Scientist: What is the starting design, and how does it sit? It is an antibody Fv against a LysM domain-containing protein from Asteraceae.

The target sequence is: MTTIEGRTVSLDFTIPVPFCSSVVGVKSGDTCFGIAQKFKMSSEFFDIINPNLNCNKLFIGEWICVDGL

The starting heavy and light chains are: VH: QVQLVQSGAEVKKPGASVKVSCKASGYTGRRASIHWVRQAPGQGLEWMGETILKVPFSTYNEKFKGKATMTRDTSTSTAYMELSSLRSEDTAVYYCTIVFSGDGDENYWGQGTLVTVSS VL: DIVMTQTPLSLSVTPGQPASISCRSSQSLLYSDGDNFLEWYLQKPGQSPKLLIYKASNRASGVPDRFSGSGSGTGFTLKISRVEAEDVGVYYCFQWYGSKNTFGGGTKLEIK

Modelled complex:
Amino acid sequence: MTTIEGRTVSLDFTIPVPFCSSVVGVKSGDTCFGIAQKFKMSSEFFDIINPNLNCNKLFIGEWICVDGL
Amino acid sequence: QVQLVQSGAEVKKPGASVKVSCKASGYTGRRASIHWVRQAPGQGLEWMGETILKVPFSTYNEKFKGKATMTRDTSTSTAYMELSSLRSEDTAVYYCTIVFSGDGDENYWGQGTLVTVSS
Amino acid sequence: DIVMTQTPLSLSVTPGQPASISCRSSQSLLYSDGDNFLEWYLQKPGQSPKLLIYKASNRASGVPDRFSGSGSGTGFTLKISRVEAEDVGVYYCFQWYGSKNTFGGGTKLEIK
Repeated sequence: MTTIEGRTVSLDFTIPVPFCSSVVGVKSGDTCFGIAQKFKMSSEFFDIINPNLNCNKLFIGEWICVDGL
Repeated sequence: QVQLVQSGAEVKKPGASVKVSCKASGYTGRRASIHWVRQAPGQGLEWMGETILKVPFSTYNEKFKGKATMTRDTSTSTAYMELSSLRSEDTAVYYCTIVFSGDGDENYWGQGTLVTVSS
Repeated sequence: DIVMTQTPLSLSVTPGQPASISCRSSQSLLYSDGDNFLEWYLQKPGQSPKLLIYKASNRASGVPDRFSGSGSGTGFTLKISRVEAEDVGVYYCFQWYGSKNTFGGGTKLEIK
């Protein structure tokens, strides 16, 4: 079970919908971990703002969220 | 301008808990993380973990899992770090610093909070 | 864990003379975009740490140009071209490449 610090996840409208405020395009040599570290975020937070991203199949020019929620 | 103000010095007995606060002001609408850094007397800096101010999400240095609990109150822009089961080895100055995303040179530190654990 | 090793542990410098501080990492800090995830901090006596250099070689705002950073991969150097009395304190390298951020052990700079 994954919890966000001190908060039980529930299905109601008071919980913020995930959103992205800044994106970058994947460049040659990028990894999800490397992008997360470049933008100074944990891998766990990176996954939260990129819930549908397949880190094993990145392609050049793919948009990745680097700030959000 | 960005400022970080930490709670005052604390003297605690072994086994007690302490909660250090770090109030951030002067920033708006930006993703910011509060990082906690420990400095024992006469020692170097040691990174403890971080909390994101906008969301209840924290990442810990494994060494401090179970010892430290990092939280925040978004309405007051205040980060907290609670240290439990205090021992004399937990005597240190605890700093908060705010980190913004990107490649800028913005770096702001709180004034530090001395926590003294003694019998 | 990425271990950051600083040398020397301390140095005494005559005002006006240069100083050089080394930092080695146990793993490369070089990302594929050419940036090194390495910072230098100065903690003056009785003060909080302050950022001097980011991404190995970029001076932070307000930092005098007598400070310079260089190096890539696993070896990094902070140089002060002409040491002044206000430069006294402990210098730390810091990496944010790995999942656990780590500081070097520190280098104390004194005036003699």

Colleague: With each chain numbered sequentially, the light chain covers target Gly29 to Lys40, where light Asp33 and Glu39 form salt bridges with Lys38 and Lys40. Heavy Ile52, Val55 and Phe57 gather around target Phe45. All structures and binding outcomes here are computer predictions, not measurements.

Scientist: What does heavy G104W do, in CDR-H3?

Colleague: Gly104 has no steady target contact. The swap is predicted to be beneficial and joins the baseline. Tryptophan lies against target Lys38 and Lys40 and hydrogen-bonds to the Lys38 backbone, probably using space that glycine leaves empty.

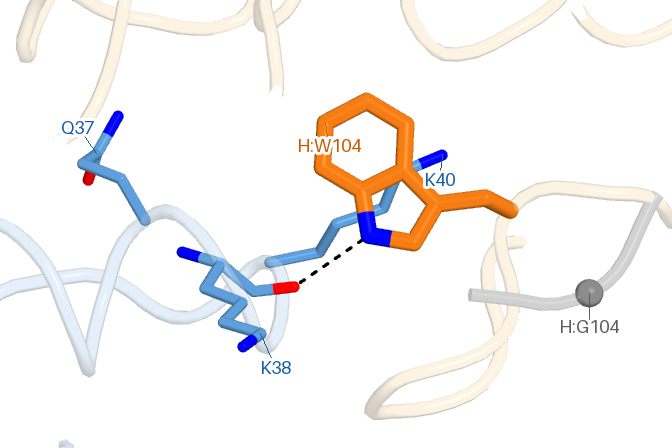
Heavy G104W near target Gln37, Lys38 and Lys40, with the old side chain gray, the new one orange and target residues blue. Only one of the repeated predictions is pictured each time, with dashes for its possible hydrogen bonds; only those that persist from model to model count as bonds in the text.

Scientist: And light F37S, in CDR-L1?

Colleague: Phe37 rests against target Gln37 and Lys38. Predicted affinity is much lower, so phenylalanine stays. Serine hydrogen-bonds to Gln37, but that apparently cannot replace a ring covering the carbon stretches of both side chains.

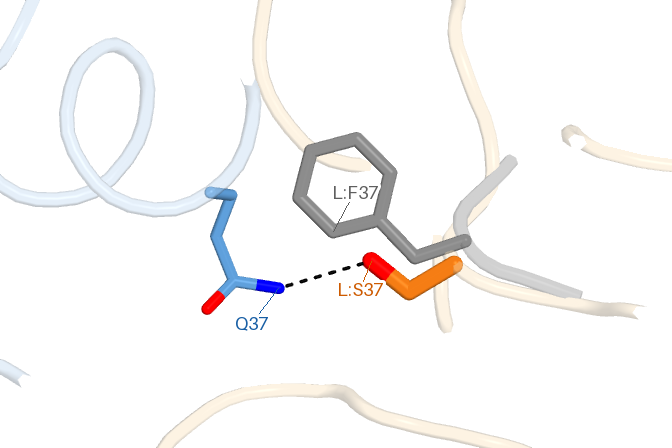
Light F37S beside target Gln37.

Scientist: How about light W96N, in CDR-L3?

Colleague: Trp96 touches target Lys40, and its backbone hydrogen-bonds to Gln37. This variant comes out far behind in the prediction and is dropped. It has no reliable placement on the target, so I can only infer that a small amide supplies too little surface.

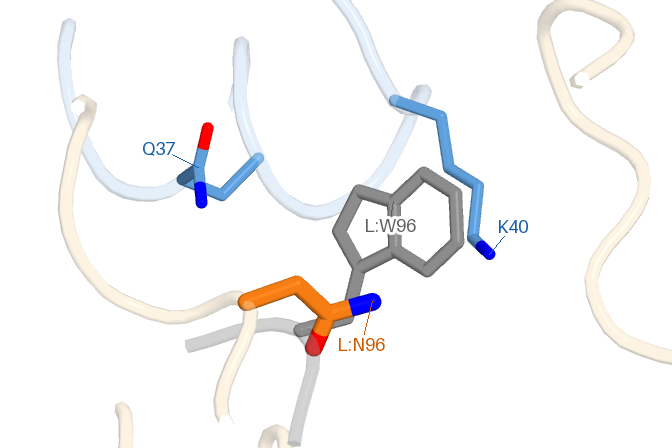
Light W96N with target Gln37 and Lys40.

Scientist: What if heavy S101F and W104G come together?

Colleague: Ser101, in CDR-H3, hydrogen-bonds to the target Val66 backbone, while Trp104 covers Lys38 and Lys40. The pair is predicted to be deleterious and is not kept. Phe101 reaches target Lys40, Met41 and Phe45, but Gly104 only grazes Lys40. Undoing the earlier gain could explain this, leaving phenylalanine's own effect unclear.

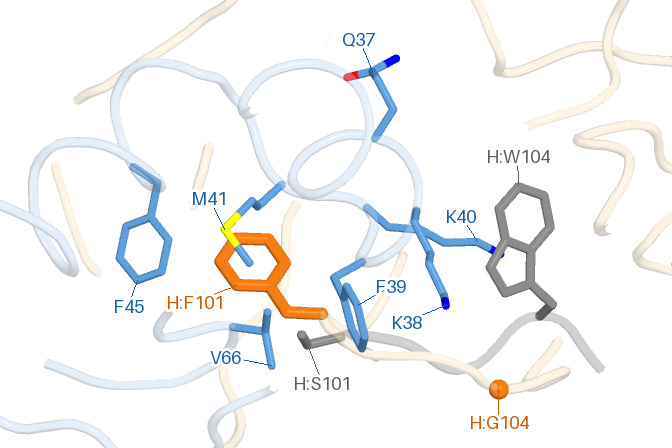
Heavy S101F and W104G amid target Gln37 to Met41, Phe45 and Val66.

Scientist: What happens with heavy R31M, in CDR-H1?

Colleague: Arg31 forms a salt bridge with target Asp67. The swap is predicted to be neutral, and arginine remains. Methionine leans on target Phe45 instead, so hydrophobic contact may offset the lost charge pair.

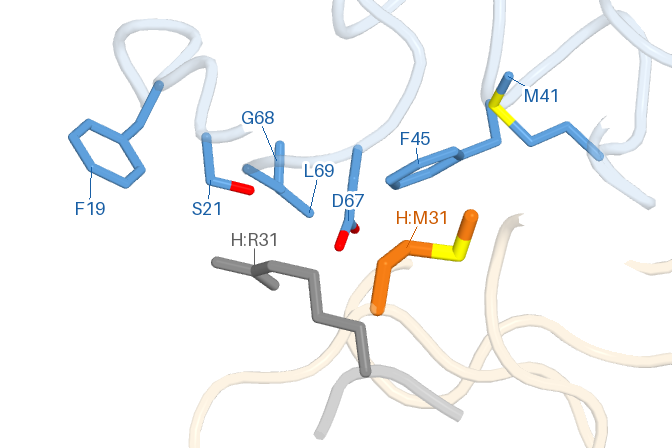
Heavy R31M with target residues including Phe45, Asp67 and Leu69.

Scientist: And heavy V99D with S101Y, both in CDR-H3?

Colleague: Val99 sits against target Lys40, and Ser101 bonds to the Val66 backbone. Together they are predicted to be highly damaging, so neither carries forward. Asp99 makes a salt bridge with Lys40 and Tyr101 meets Phe45, yet heavy Gly102 loses its backbone hydrogen bond to target Phe39. Burying a charge or crowding the loop might be costly, but the two cannot be separated.

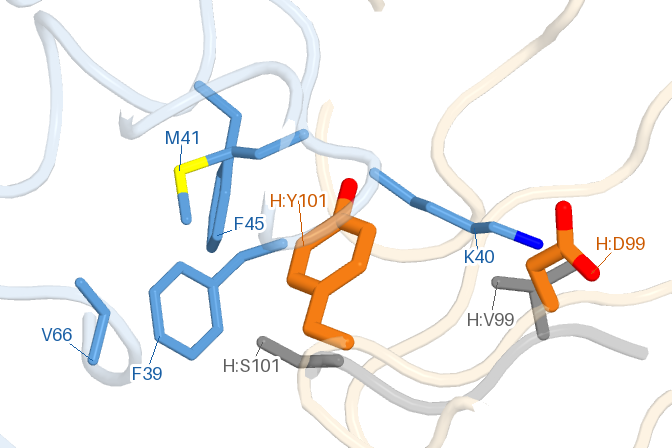
Heavy V99D and S101Y near target Phe39, Lys40, Met41, Phe45 and Val66.

Scientist: How does heavy W104Q fare?

Colleague: Trp104 contacts both target lysines, Lys38 and Lys40, and bonds to the Lys38 backbone. Predicted affinity is lower, and tryptophan stays. Glutamine finds no lasting contact, and heavy Ser101 and Gly102 lose their bonds to the target backbone. In this baseline, the ring seems to steady the loop.

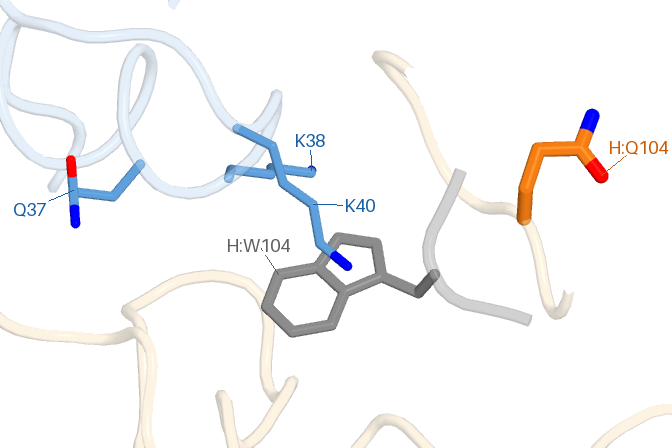
Heavy W104Q beside target Gln37, Lys38 and Lys40.

Scientist: What about heavy S101A?

Colleague: Ser101 has that hydrogen bond to the target Val66 backbone. Alanine is predicted to be tolerated, without a gain, so the baseline holds. It touches target Asp67, suggesting the serine hydroxyl is dispensable.

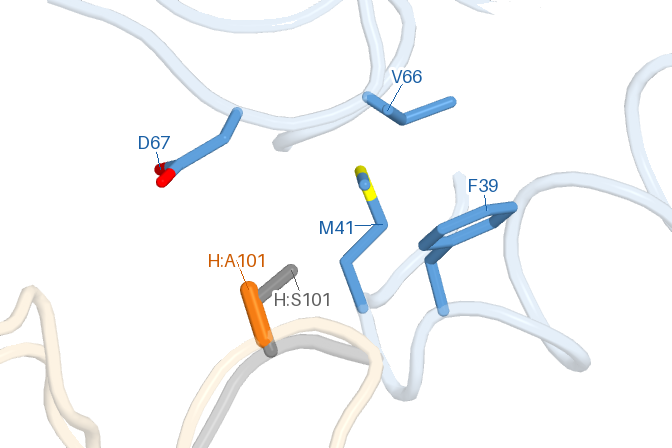
Heavy S101A among target Phe39, Met41, Val66 and Asp67.

Scientist: And light W96Y?

Colleague: Trp96 lies against target Lys40, with its backbone bonded to Gln37. The variant comes out ahead in the prediction and becomes the baseline. Tyrosine keeps both interactions and also nestles against Gln37, while heavy Trp104 gains contact with target Phe39. A slimmer ring may fit better alongside that tryptophan, although heavy Phe57 and Thr59 lose some contacts.

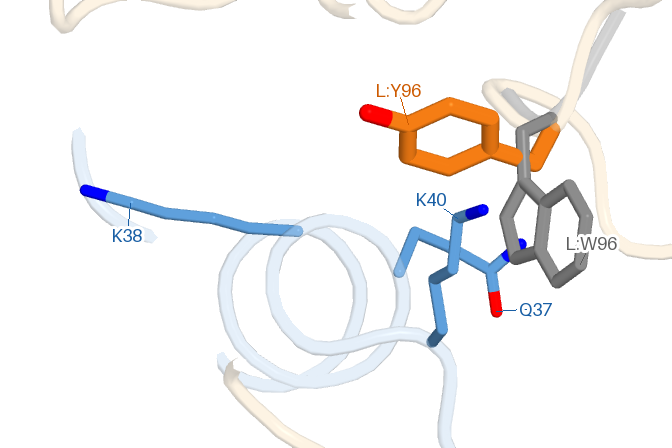
Light W96Y with target Gln37, Lys38 and Lys40.

Scientist: What does light F37V do?

Colleague: Phe37 still spans target Gln37 and Lys38. The swap is predicted to be strongly deleterious and is discarded. No dependable bound arrangement emerges. Taken with serine, this suggests the position needs the ring's reach and shape, beyond simple hydrophobicity.

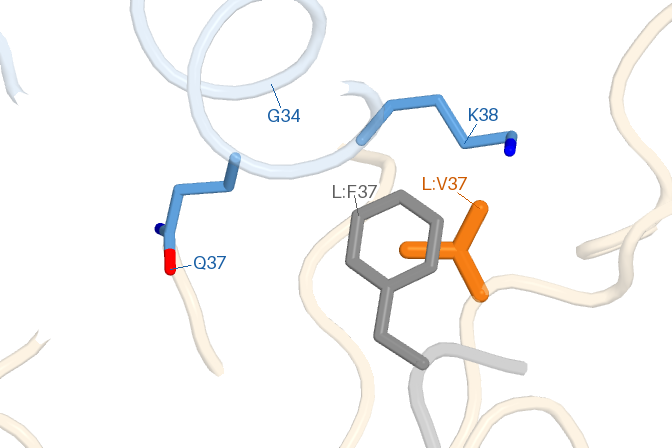
Light F37V near target Gly34, Gln37 and Lys38.

Scientist: How about heavy T59I, in CDR-H2?

Colleague: Thr59 only brushes target Ser42 and Glu44 in this baseline. Predicted affinity falls sharply, so threonine remains. Isoleucine presses against both. A larger nonpolar group without a hydroxyl may suit this polar patch poorly, though the contacts do not explain so large a drop.

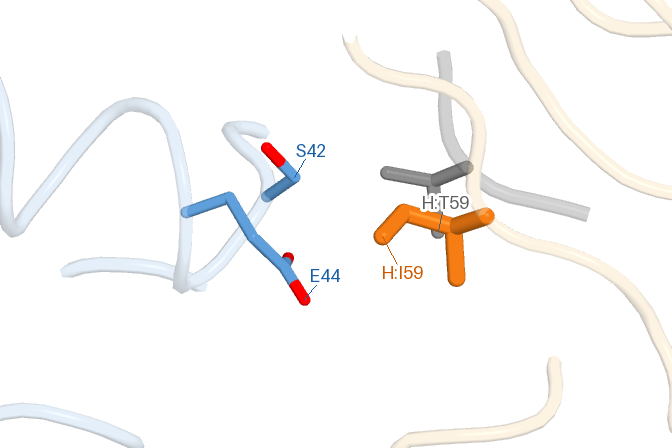
Heavy T59I beside target Ser42 and Glu44.

Scientist: And light F37W together with Y96Q?

Colleague: Phe37 covers target Gln37 and Lys38, while Tyr96 contacts Gln37 and Lys40 and bonds to Gln37 through its backbone. The pair lands far behind in the prediction and is set aside. Its position on the target is uncertain. Losing the ring at 96 echoes the asparagine result, but tryptophan at 37 could also be too bulky.

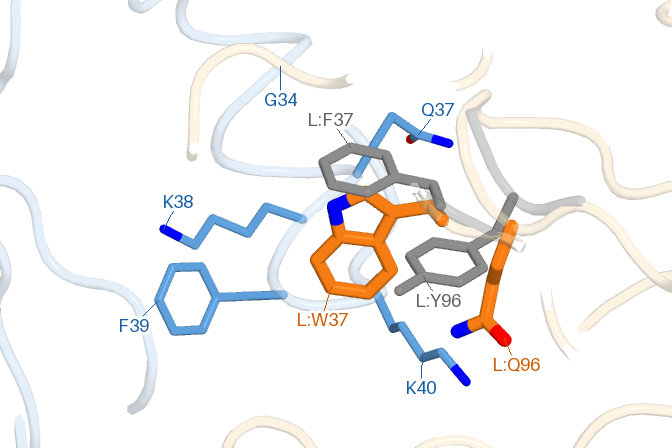
Light F37W and Y96Q laid onto the earlier pose, with target Gly34 and Gln37 to Lys40.

Scientist: What about heavy R31N with S101V?

Colleague: Arg31 now lies along target Asp67, Gly68 and Leu69, bonding to the backbone of the latter two. Ser101 bonds to the backbones of target Phe39 and Val66. The combination is predicted to be advantageous, and both swaps enter the baseline. Asn31 touches Phe45 and hydrogen-bonds to Asp67 and the Gly68 backbone, while Val101 tucks against Met41, Phe45 and Asp67. Compact side chains seem to suit this partly hydrophobic patch, but neither swap can take the credit alone.

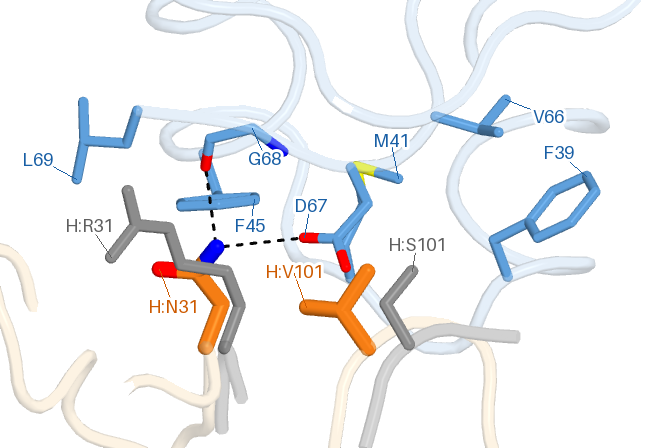
Heavy R31N and S101V with target Phe39, Met41, Phe45 and Val66 to Leu69.

Scientist: How does heavy W104Q fare on this baseline?

Colleague: Trp104 now touches target Phe39 and Lys40 and bonds to the Lys38 backbone. Here the swap is predicted to be neutral, and tryptophan is retained. Unlike before, glutamine keeps the Lys38 bond and the Lys40 contact. Perhaps the intervening swaps hold the loop well enough that the ring matters less.

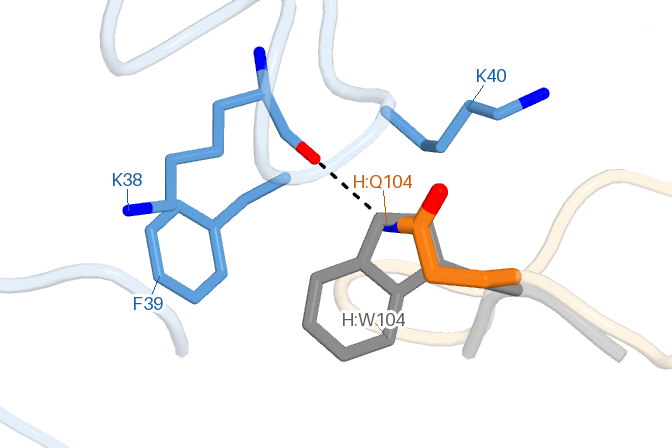
Heavy W104Q beside target Lys38, Phe39 and Lys40.

Scientist: And heavy I52V, in CDR-H2?

Colleague: Ile52 rests on target Phe45. Predicted affinity is essentially unchanged, so isoleucine stays. Valine still reaches that ring, which suggests the extra carbon adds little.

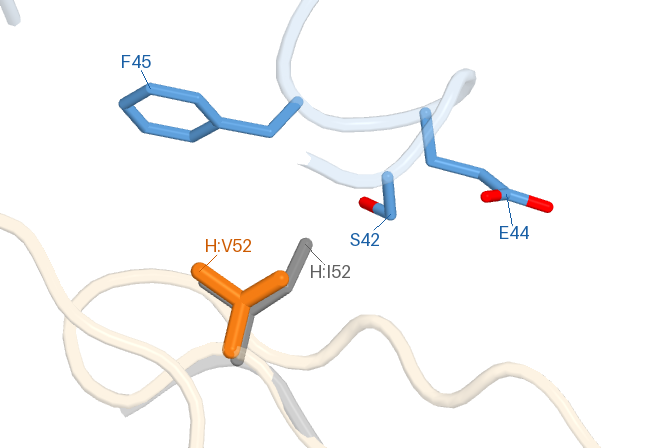
Heavy I52V near target Ser42, Glu44 and Phe45.

Scientist: What does light Y97R do, in CDR-L3?

Colleague: Tyr97 merely skims target Phe33 and Gln37. The variant comes out level in the prediction and is not adopted. Arginine hydrogen-bonds to Gln37 through both side chain and backbone, while light Ser99 loses contact with Phe33. Those changes may cancel.

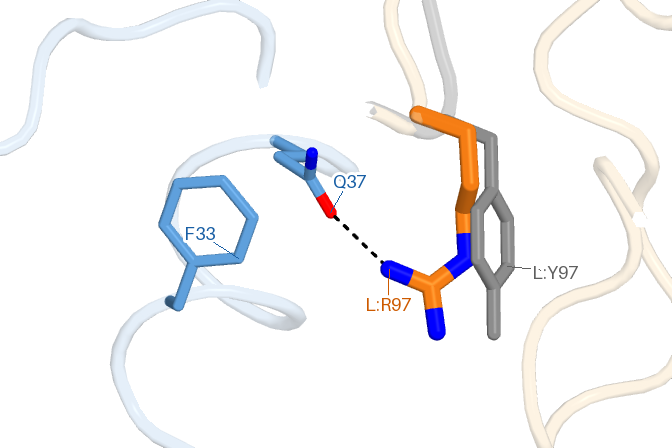
Light Y97R with target Phe33 and Gln37.

Scientist: Which design is best overall?

Colleague: The one carrying heavy R31N, S101V and G104W with light W96Y. Its predicted affinity is far higher than the starting design's, and its interface is modelled with confidence.

Its sequences are: VH: QVQLVQSGAEVKKPGASVKVSCKASGYTGRNASIHWVRQAPGQGLEWMGETILKVPFSTYNEKFKGKATMTRDTSTSTAYMELSSLRSEDTAVYYCTIVFVGDWDENYWGQGTLVTVSS VL: DIVMTQTPLSLSVTPGQPASISCRSSQSLLYSDGDNFLEWYLQKPGQSPKLLIYKASNRASGVPDRFSGSGSGTGFTLKISRVEAEDVGVYYCFQYYGSKNTFGGGTKLEIK

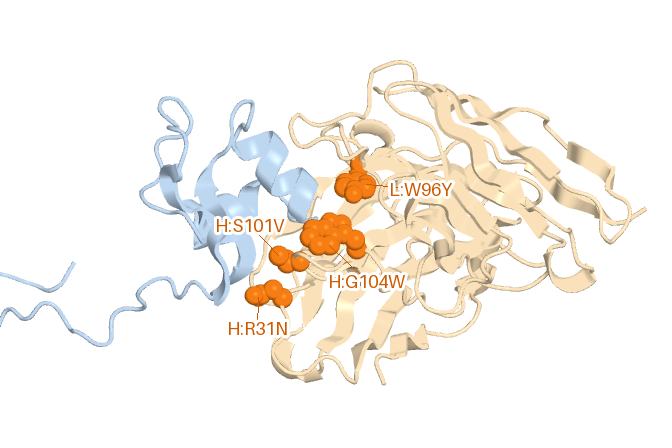
The whole final complex, with the target pale blue, the binder pale orange and side chains that differ from the start as orange spheres.

Scientist: So what does this target want from a binder?

Colleague: The predictions favor aromatic cover over target Gln37, Lys38 and Lys40: phenylalanine at light 37 and tyrosine, ahead of tryptophan, at light 96. Heavy 104 should reach the Lys38 backbone, which tryptophan does across baselines and glutamine only in the later one. Light Asp33 and Glu39 pair with the lysines, though no variant tests them.

Around target Met41, Phe45 and Asp67, the predictions favor valine at heavy 101 combined with asparagine at heavy 31, and accept isoleucine or valine at heavy 52. Small, polar threonine suits heavy 59, beside Glu44.

They argue against serine or valine at light 37, asparagine at light 96, isoleucine at heavy 59, and aspartate at heavy 99 combined with tyrosine at 101. An added hydrogen bond or salt bridge does not by itself ensure higher predicted affinity, and preserving the close fit appears to matter more.